User: The target is a thermonuclease family protein from Betaproteobacteria, and the binder is a 74-residue minibinder.
Target sequence: MRLAGIDAPEKKQDFGGRSRQSLSELVFQKPVRIEYTKTDRYGRIVGKVMVNNIDASLEQLKRGMAWHYKAYEREQSLVDRALYAQSETDAQRAGRGLWQDPSPIPPWEFRKMR
Starting binder sequence: QKFKVKEKKARRSDKRLRFEFRLSFDDGDDAFDIIEFAMRLLMRYFRALGVAKGTLEFDASKGRFRMDLELPPD

Computed backbone of the complex, before any changes:
Amino acid sequence: MRLAGIDAPEKKQDFGGRSRQSLSELVFQKPVRIEYTKTDRYGRIVGKVMVNNIDASLEQLKRGMAWHYKAYEREQSLVDRALYAQSETDAQRAGRGLWQDPSPIPPWEFRKMR
Amino acid sequence: QKFKVKEKKARRSDKRLRFEFRLSFDDGDDAFDIIEFAMRLLMRYFRALGVAKGTLEFDASKGRFRMDLELPPD
């Protein structure tokens, strides 16, 4: 599952259910703002999902509920690239969420196994 | 994954176009499904109108969505 700047485990993948649960807890009964900025020369939409001024994608990275989607980096500000990369690294080092598995399968590899 | 639009209101002011939607959800829908729908809805309007940027605001516990689009310069 891809969301602005992250790639979360698929629904049927290990931690897929937990990743969806984590997102539900972040947004439930809270105001959500989806912001899109046109930056892609192919007309693809680039944006953020904000919950009470918290970047939901960034929070999922901090919790170990998603991977930093590196192909998206070119669409991100330099600040966001650094923040997303560091948050992913911190989650890895702390063994949070999906990083409890020492060799987790990334969602883009999981999709190839079908 | 079926979200039905029950009501749509539209307003235009200068280069801004605003929509307000009332949606009904099937109970048990998950936040990922709601966000994915919201992103697809925004993308649909983006493509149809050629907008420069846009926002979609909602409360996941309510059925009201507010879209605000910035039209490109002429």
């Amino acid at each position: 599952m891809r969301l602005a700047g992250i790639d979360a485990p698929e629904k049927k993948q290990d931690f897929g259910g937990r990743s969806r649960q984590s997102l539900s807890e972040l947004v439930f009964q809270k105001p959500v703002r989806i912001e899109y900025t046109k930056t892609d020369r192919y007309g693809r939409i680039v944006g953020k999902v904000m919950v009470n001024n918290i970047d939901a994608s960034l929070e999922q990275l901090k919790r170990g509920m998603a991977w930093h989607y590196k192909a998206y980096e070119r669409e991100q500000s330099l600040v966001d690239r650094a923040l997303y990369a560091q948050s992913e690294t911190d989650a890895q080092r702390a063994g949070r969420g999906l990083w409890q598995d020492p060799s987790p399968i990334p969602p883009w590899e999981f999709r190839k196994m079908r | 994954q079926k979200f039905k639009v029950k009501e749509k209101k539209a307003r235009r002011s200068d280069k801004r176009l605003r929509f307000e939607f009332r949606l009904s959800f099937d109970d048990g829908d998950d936040a990922f499904d709601i966000i994915e729908f919201a992103m697809r809805l925004l993308m649909r309007y983006f493509r149809a109108l050629g907008v420069a940027k846009g926002t979609l605001e909602f409360d996941a516990s309510k059925g009201r969505f507010r879209m605000d689009l910035e039209l490109p310069p002429d």
Every structure and every binding result discussed here is computed by a model; none is measured. The first mutant carries one change, S61G. How would you categorise it: affinity-enhancing, affinity-reducing, or affinity-neutral?

Reply: S61 sits in a loop of the binder and only grazes target Q29. The change is predicted to be affinity-reducing, so the starting design remains the running best. G61 has no lasting contact with the target. Glycine has no side chain to offer Q29, which may be part of the loss.

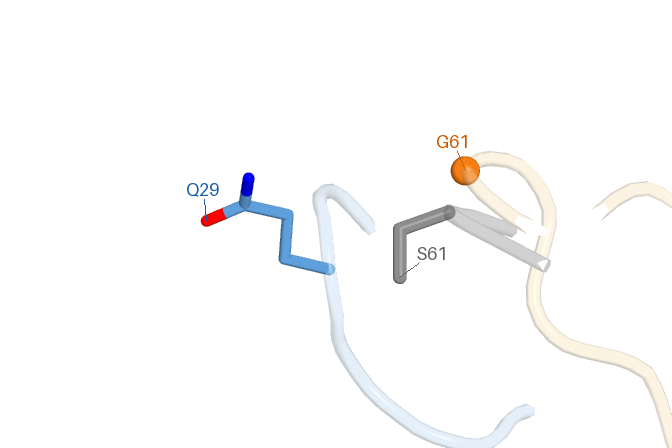
S61G, with the old side chain in gray, the new one in orange and target residue Q29 in blue. Throughout, dashed lines are the polar contacts of just the one model drawn; the discussion ignores those that don't recur across predictions.

User: Next, V51D on the starting design. Is predicted binding to the target preserved, improved, or reduced?

Reply: V51 is in another binder loop and has no lasting contact with the target. Predicted binding is reduced, and the starting design stays the running best. D51 doesn't reach the target either, and the one contact that appears elsewhere is binder I35 against target L3. The contacts don't explain this result.

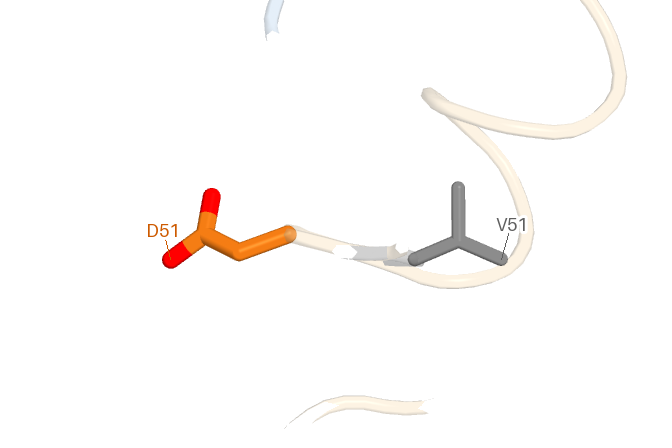
V51D, with the old binder laid onto the new pose and no target residue close enough to be drawn.

User: The next mutant makes three changes in strand 3 of the binder: G54I, L56Q and D59Y. Do they reduce how well the binder is expected to hold the target?

Reply: In the starting design, G54 and L56 pair backbone to backbone with target Y36 and I34, so this strand runs alongside a strand of the target. D59 rests against target Q29. Yes, the predicted hold is reduced, and by a large margin; the running best is unchanged. The model no longer settles on a trustworthy placement for the binder, so there are no new contacts to interpret. L56Q does put a polar side chain where an oily one sat beside I34, which may hurt, but the three changes come together and the blame can't be divided.

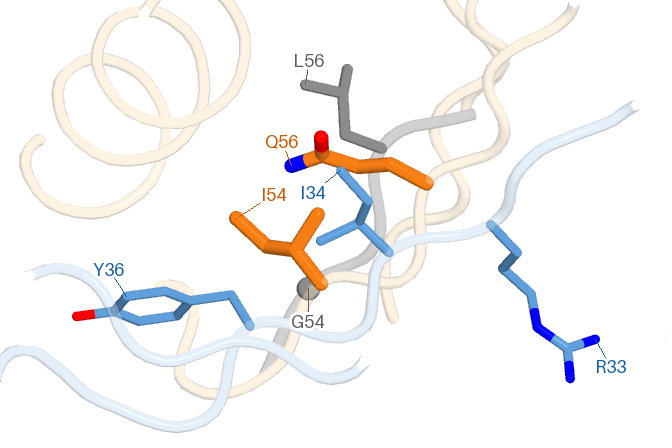
G54I and L56Q in strand 3, near target residues R33, I34 and Y36.

User: Now I35W, again on the starting design. What is the predicted verdict: beneficial, detrimental, or neutral?

Reply: I35 is on helix 1 of the binder, where it lies against target L23 and V49. The predicted verdict is detrimental, and the starting design is still the running best. W35 touches target V27 instead, and the whole binder shifts. A31 trades target S24 for F28, F32 loses M1, and the backbone pairing with Y36 passes from G54 to A52. Tryptophan is much larger than isoleucine, so it probably doesn't fit the same space without moving the helix.

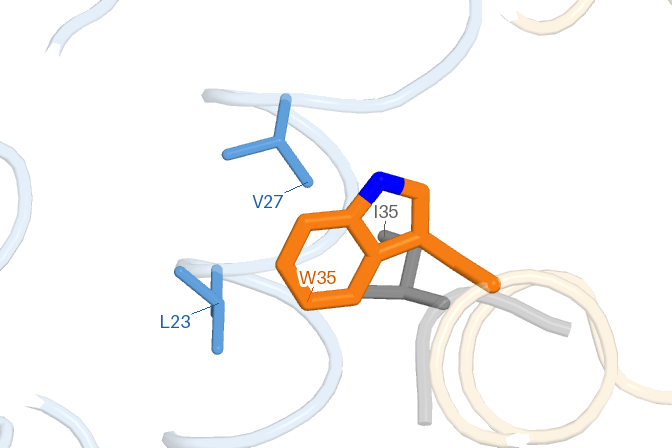
I35W, with the old binder laid onto the new pose, near target residues L23 and V27.

User: F46R is next, further along helix 1. By prediction, is this mutant an upgrade or a downgrade?

Reply: F46 has no lasting contact with the target. The mutant is a predicted upgrade, so F46R is carried forward in a new running best. The side chain of R46 now hydrogen-bonds to target T37, both to its backbone and to its side chain. A likely reason is that arginine is long and polar enough to use T37, which the phenylalanine left alone.

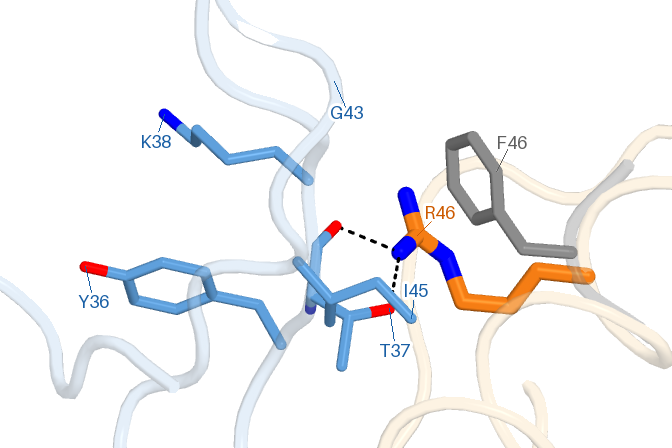
F46R, near target residues Y36, T37, K38, G43 and I45.

User: With F46R in place, take A31S. Affinity-enhancing, affinity-reducing, or affinity-neutral?

Reply: A31 is near the start of helix 1. Its backbone hydrogen-bonds to target S24, and its side chain rests against the same residue. The change is predicted to be affinity-enhancing, and A31S joins F46R in the running best. S31 still lies against S24, while the hydrogen bonds to S24 now come from D30 and from the backbone of F32. I35 also gains contact with target M1, and D59 lets go of Q29. Serine is small and polar, which seems to suit a spot beside another serine, although no hydrogen bond from S31 itself appears.

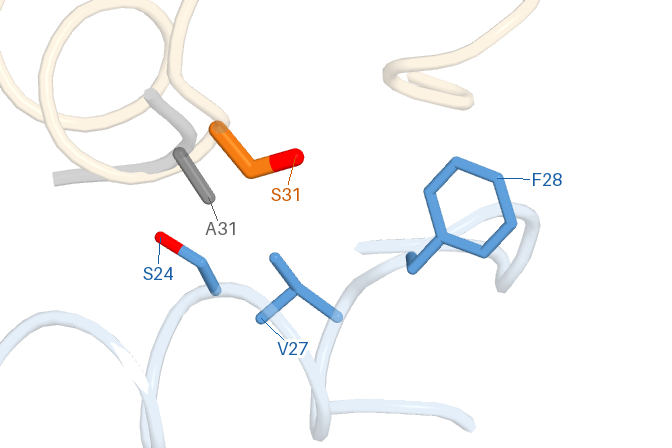
A31S, near target residues S24, V27 and F28.

User: On that running best, M39F. Is predicted binding preserved, improved, or reduced?

Reply: M39 is in the middle of helix 1 and touches target M1, I34, T37, I45 and G47. Predicted binding is reduced, by a large margin, and the running best stands. F39 still finds oily company in L3, I34, I45 and V49, so the loss isn't a simple shortage of contacts. Meanwhile, the hydrogen bonds from D30 and the F32 backbone to S24 disappear. Phenylalanine's stiff ring may fit this spot less well than methionine's flexible chain.

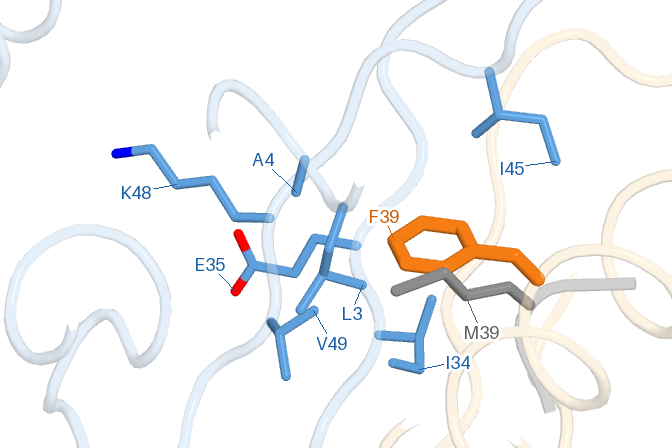
M39F, near target residues L3, A4, I34, E35, I45, K48 and V49.

User: Another triple mutant: F25V, L56A and F58Y. Do these changes reduce how well the binder is expected to hold on?

Reply: F25, in a loop, has no lasting contact with the target. L56 and F58, in strand 3, pair through their backbones with target I34 and V32, and their side chains rest against the same two residues. Yes, the predicted hold is much reduced, and the running best doesn't change. Both backbone pairings survive, and A56 still touches I34, but Y58 no longer rests against V32, and S61 loses Q29. Less oily surface in the strand may contribute, but the changes can't be separated here.

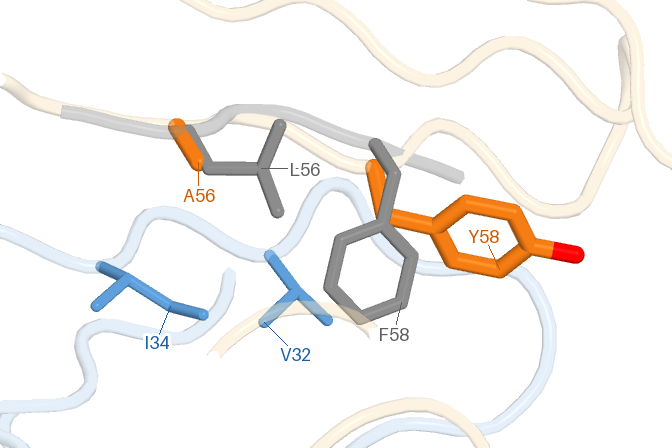
L56A and F58Y in strand 3, near target residues V32 and I34.

User: Now F32V alone. What is the predicted verdict?

Reply: F32, on helix 1, lies against target M1, R20 and L23, and its backbone hydrogen-bonds to S24. The predicted verdict is neutral: binding comes out about the same, so the change isn't carried forward. V32 keeps R20 and L23 and adds contact with S24, but gives up M1 and the backbone hydrogen bond. Valine is smaller but still oily, which may be why so little changes overall.

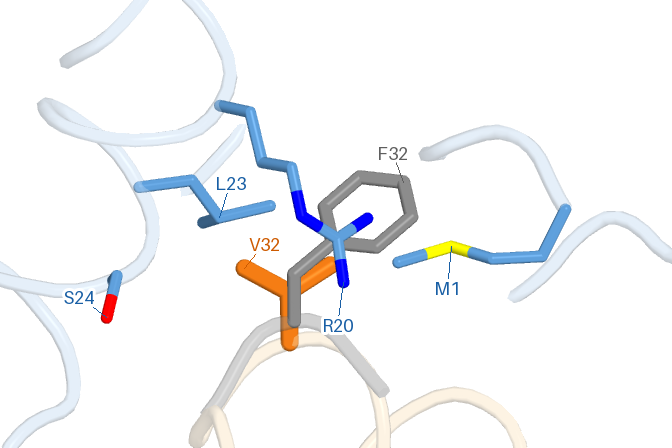
F32V, near target residues M1, R20, L23 and S24.

User: Three changes together again: R40V, L42K and F58M. A predicted upgrade or a downgrade?

Reply: On helix 1, R40 makes slight contact with target I45, and L42 lies against I34. In strand 3, F58 pairs with V32 through its backbone and covers it with its ring. This is a predicted downgrade, and a large one, so the running best is kept. The model gives no dependable placement for this binder, so its new contacts can't be read. L42K puts a charge where an oily side chain met I34, a plausible problem, but nothing here isolates it from the other two changes.

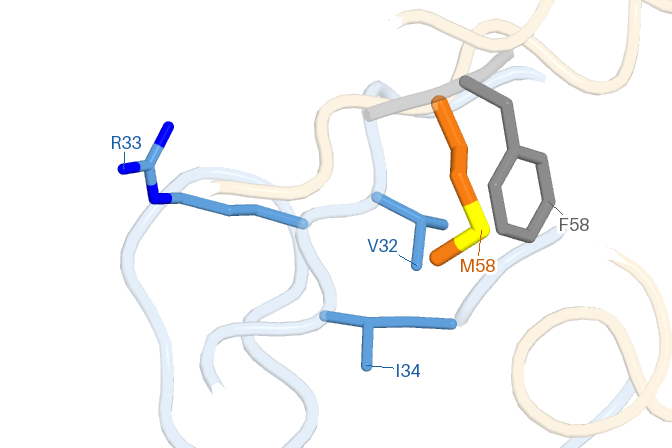
F58M, with the variant laid onto the earlier design's pose, near target residues V32, R33 and I34.

User: M43G, on the same running best. How would you categorise it?

Reply: M43 is on helix 1 and rests against target T37 and K38. The change is predicted to be affinity-reducing, and the running best still carries just F46R and A31S. G43 has only a faint contact with I45. Around it, S31 now hydrogen-bonds to S24 in place of D30 and the F32 backbone, and I35 swaps M1 for L3 and V49. The simplest reading is that glycine has no side chain with which to cover T37 and K38.

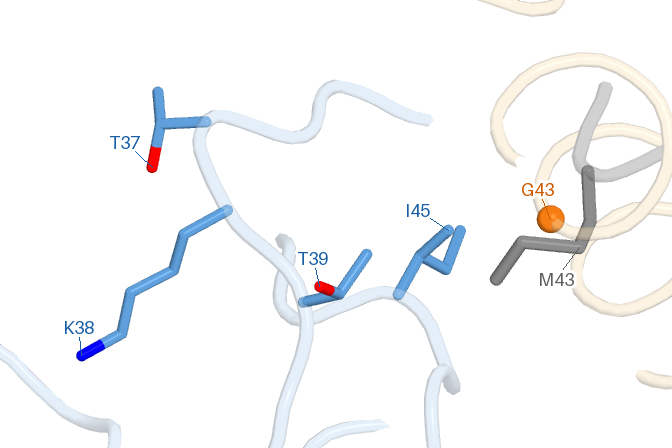
M43G, near target residues T37, K38, T39 and I45.

User: Next, D33E, I35L and S61V in one mutant. Is predicted binding preserved, improved, or reduced?

Reply: On helix 1, D33 forms a salt bridge with target R20, and I35 touches M1, L23 and V27. S61, in its loop, now rests against Q29. Predicted binding is improved, and all three changes join F46R and A31S in the running best. E33 keeps the salt bridge, V61 keeps Q29, and L35 touches M1, L23, I34 and V49. S31 also reaches V27 and F28, and F58 reaches V27, while M39 loses T37 and G47. Each change keeps the character its contact seems to need, whether acidic or oily, but which of them helps can't be told.

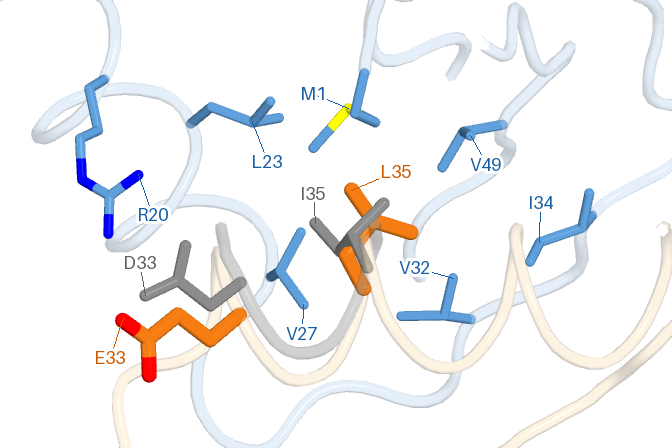
D33E and I35L on helix 1, near target residues M1, R20, L23, V27, V32, I34 and V49.

User: Try F32V again, now on this new background. Does it reduce how well the binder is expected to hold the target?

Reply: F32 still lies against target M1, R20 and L23. No, the predicted hold is about the same, and the change is again not carried forward. V32 touches R20, L23 and S24. Some neighbouring contacts drop out, namely D30 to S24, the E33 salt bridge with R20, and L56 against I34. The contacts alone would suggest a loss, so they don't explain why the prediction is level.

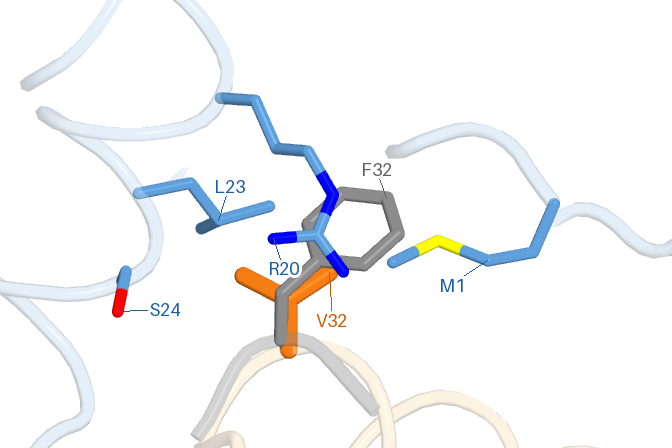
F32V on the newer background, near target residues M1, R20, L23 and S24.

User: What is the predicted verdict on M39F, L56A and F58Y combined?

Reply: M39 now touches target M1, I34, I45 and V46. L56 and F58 pair with I34 and V32 through their backbones, and their side chains cover I34, V27 and V32. The predicted verdict is detrimental, and the running best holds. The binder shifts: A56 pairs with V32 instead of I34, Y58 has only a slight contact with Q29, and F39 touches M1, I34, G47 and V49. L42, M43 and R46 all gain Y36, but that doesn't make up for the rest. M39F already does badly alone on the earlier background, so it may contribute, but this mutant can't show how much.

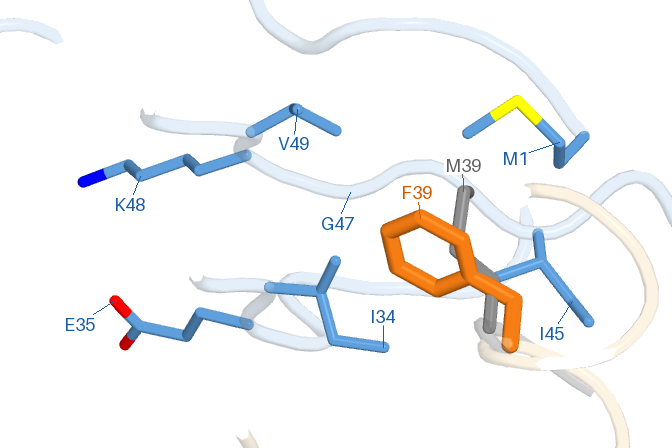
M39F, as part of the triple mutant, near target residues M1, I34, E35, I45, G47, K48 and V49.

User: Then M39F alone on this background: a predicted upgrade or a downgrade?

Reply: The starting point is the same M39, touching target M1, I34, I45 and V46. It is a predicted downgrade, again a large one, and the running best is unchanged. F39 lies against L3, I34, I45 and V49. R46 gains Y36 and I45, and G54 pairs with Y36, but D30 loses S24, R40 loses I45 and M43 loses T37. As before, F39 has plenty of oily contacts, so the ring's shape and stiffness are a likelier problem than its polarity.

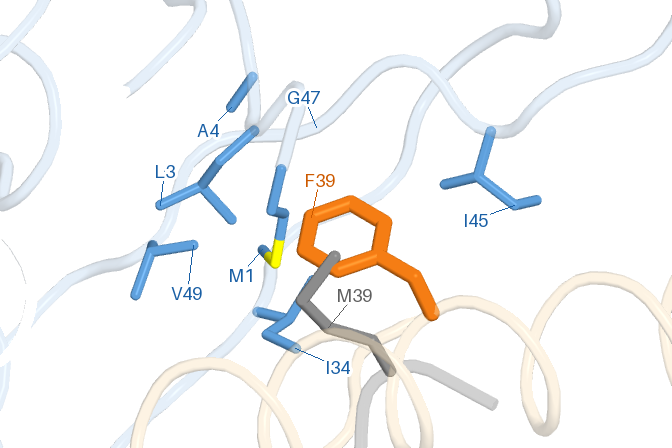
M39F as a single change, near target residues M1, L3, A4, I34, I45, G47 and V49.

User: And S31R? Affinity-enhancing, affinity-reducing, or affinity-neutral?

Reply: S31 rests against target S24, V27 and F28. The change is predicted to be strongly affinity-reducing, and it isn't carried forward. R31 touches only F28. The D30 hydrogen bond to S24, the E33 salt bridge with R20 and the contact between F58 and V27 are all lost. Arginine is probably too large for a place that a small serine fills well.

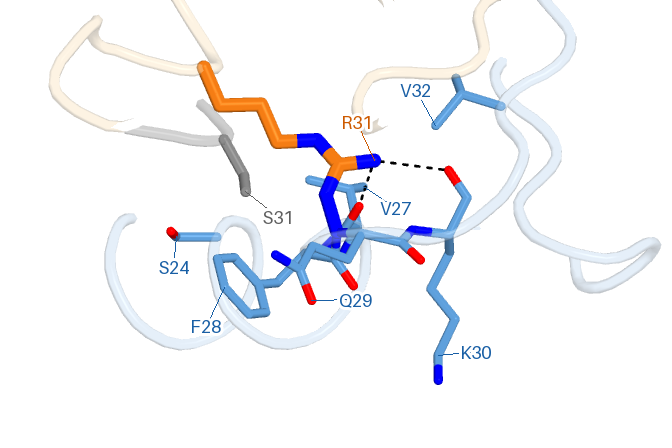
S31R, near target residues S24, V27, F28, Q29, K30 and V32.

User: Which design is the overall best, and how does it compare with the start?

Reply: It is the running best with five changes, A31S, D33E, I35L, F46R and S61V, and it is predicted to bind far better than the starting design.
Final binder sequence: QKFKVKEKKARRSDKRLRFEFRLSFDDGDDSFEILEFAMRLLMRYRRALGVAKGTLEFDAVKGRFRMDLELPPD

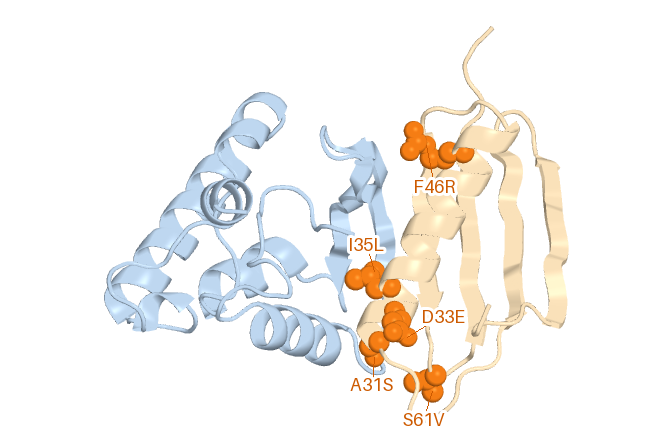
The whole final complex, with the target in pale blue, the binder in pale orange and the side chains that differ from the start as orange spheres.

User: So what does this target want from a binder?

Reply: The predictions favor a helix and a strand working together. At the start of helix 1, position 31 wants something small: serine improves on alanine, and arginine does great harm. Position 33 wants an acid to pair with target R20. Glutamate and aspartate both do this, though glutamate's own effect is untested. Position 32 tolerates either phenylalanine or valine.

Further along, position 35 favors a mid-sized oily side chain. Tryptophan does worse, while leucine is part of an improved trio. Position 39 favors flexible methionine near I34 and I45, since phenylalanine fails alone on two backgrounds. Position 43 needs a real side chain beside T37 and K38, and position 46 gains from an arginine that can hydrogen-bond to T37.

In strand 3, L56 and F58 pair with I34 and V32 and cover them with oily side chains, while E57 forms a salt bridge with R33. Every mutant that alters 56 or 58 does worse, but always with other changes alongside, so caution there is sensible rather than proven. At position 61, glycine does worse, and valine, which rests against Q29, appears only within the improved trio.

What the predictions advise against is bulk at 31 or 35, a stiff ring at 39, and a missing side chain at 43. V51D is a reminder that a change away from the interface can also cost predicted binding, for reasons the contacts don't show.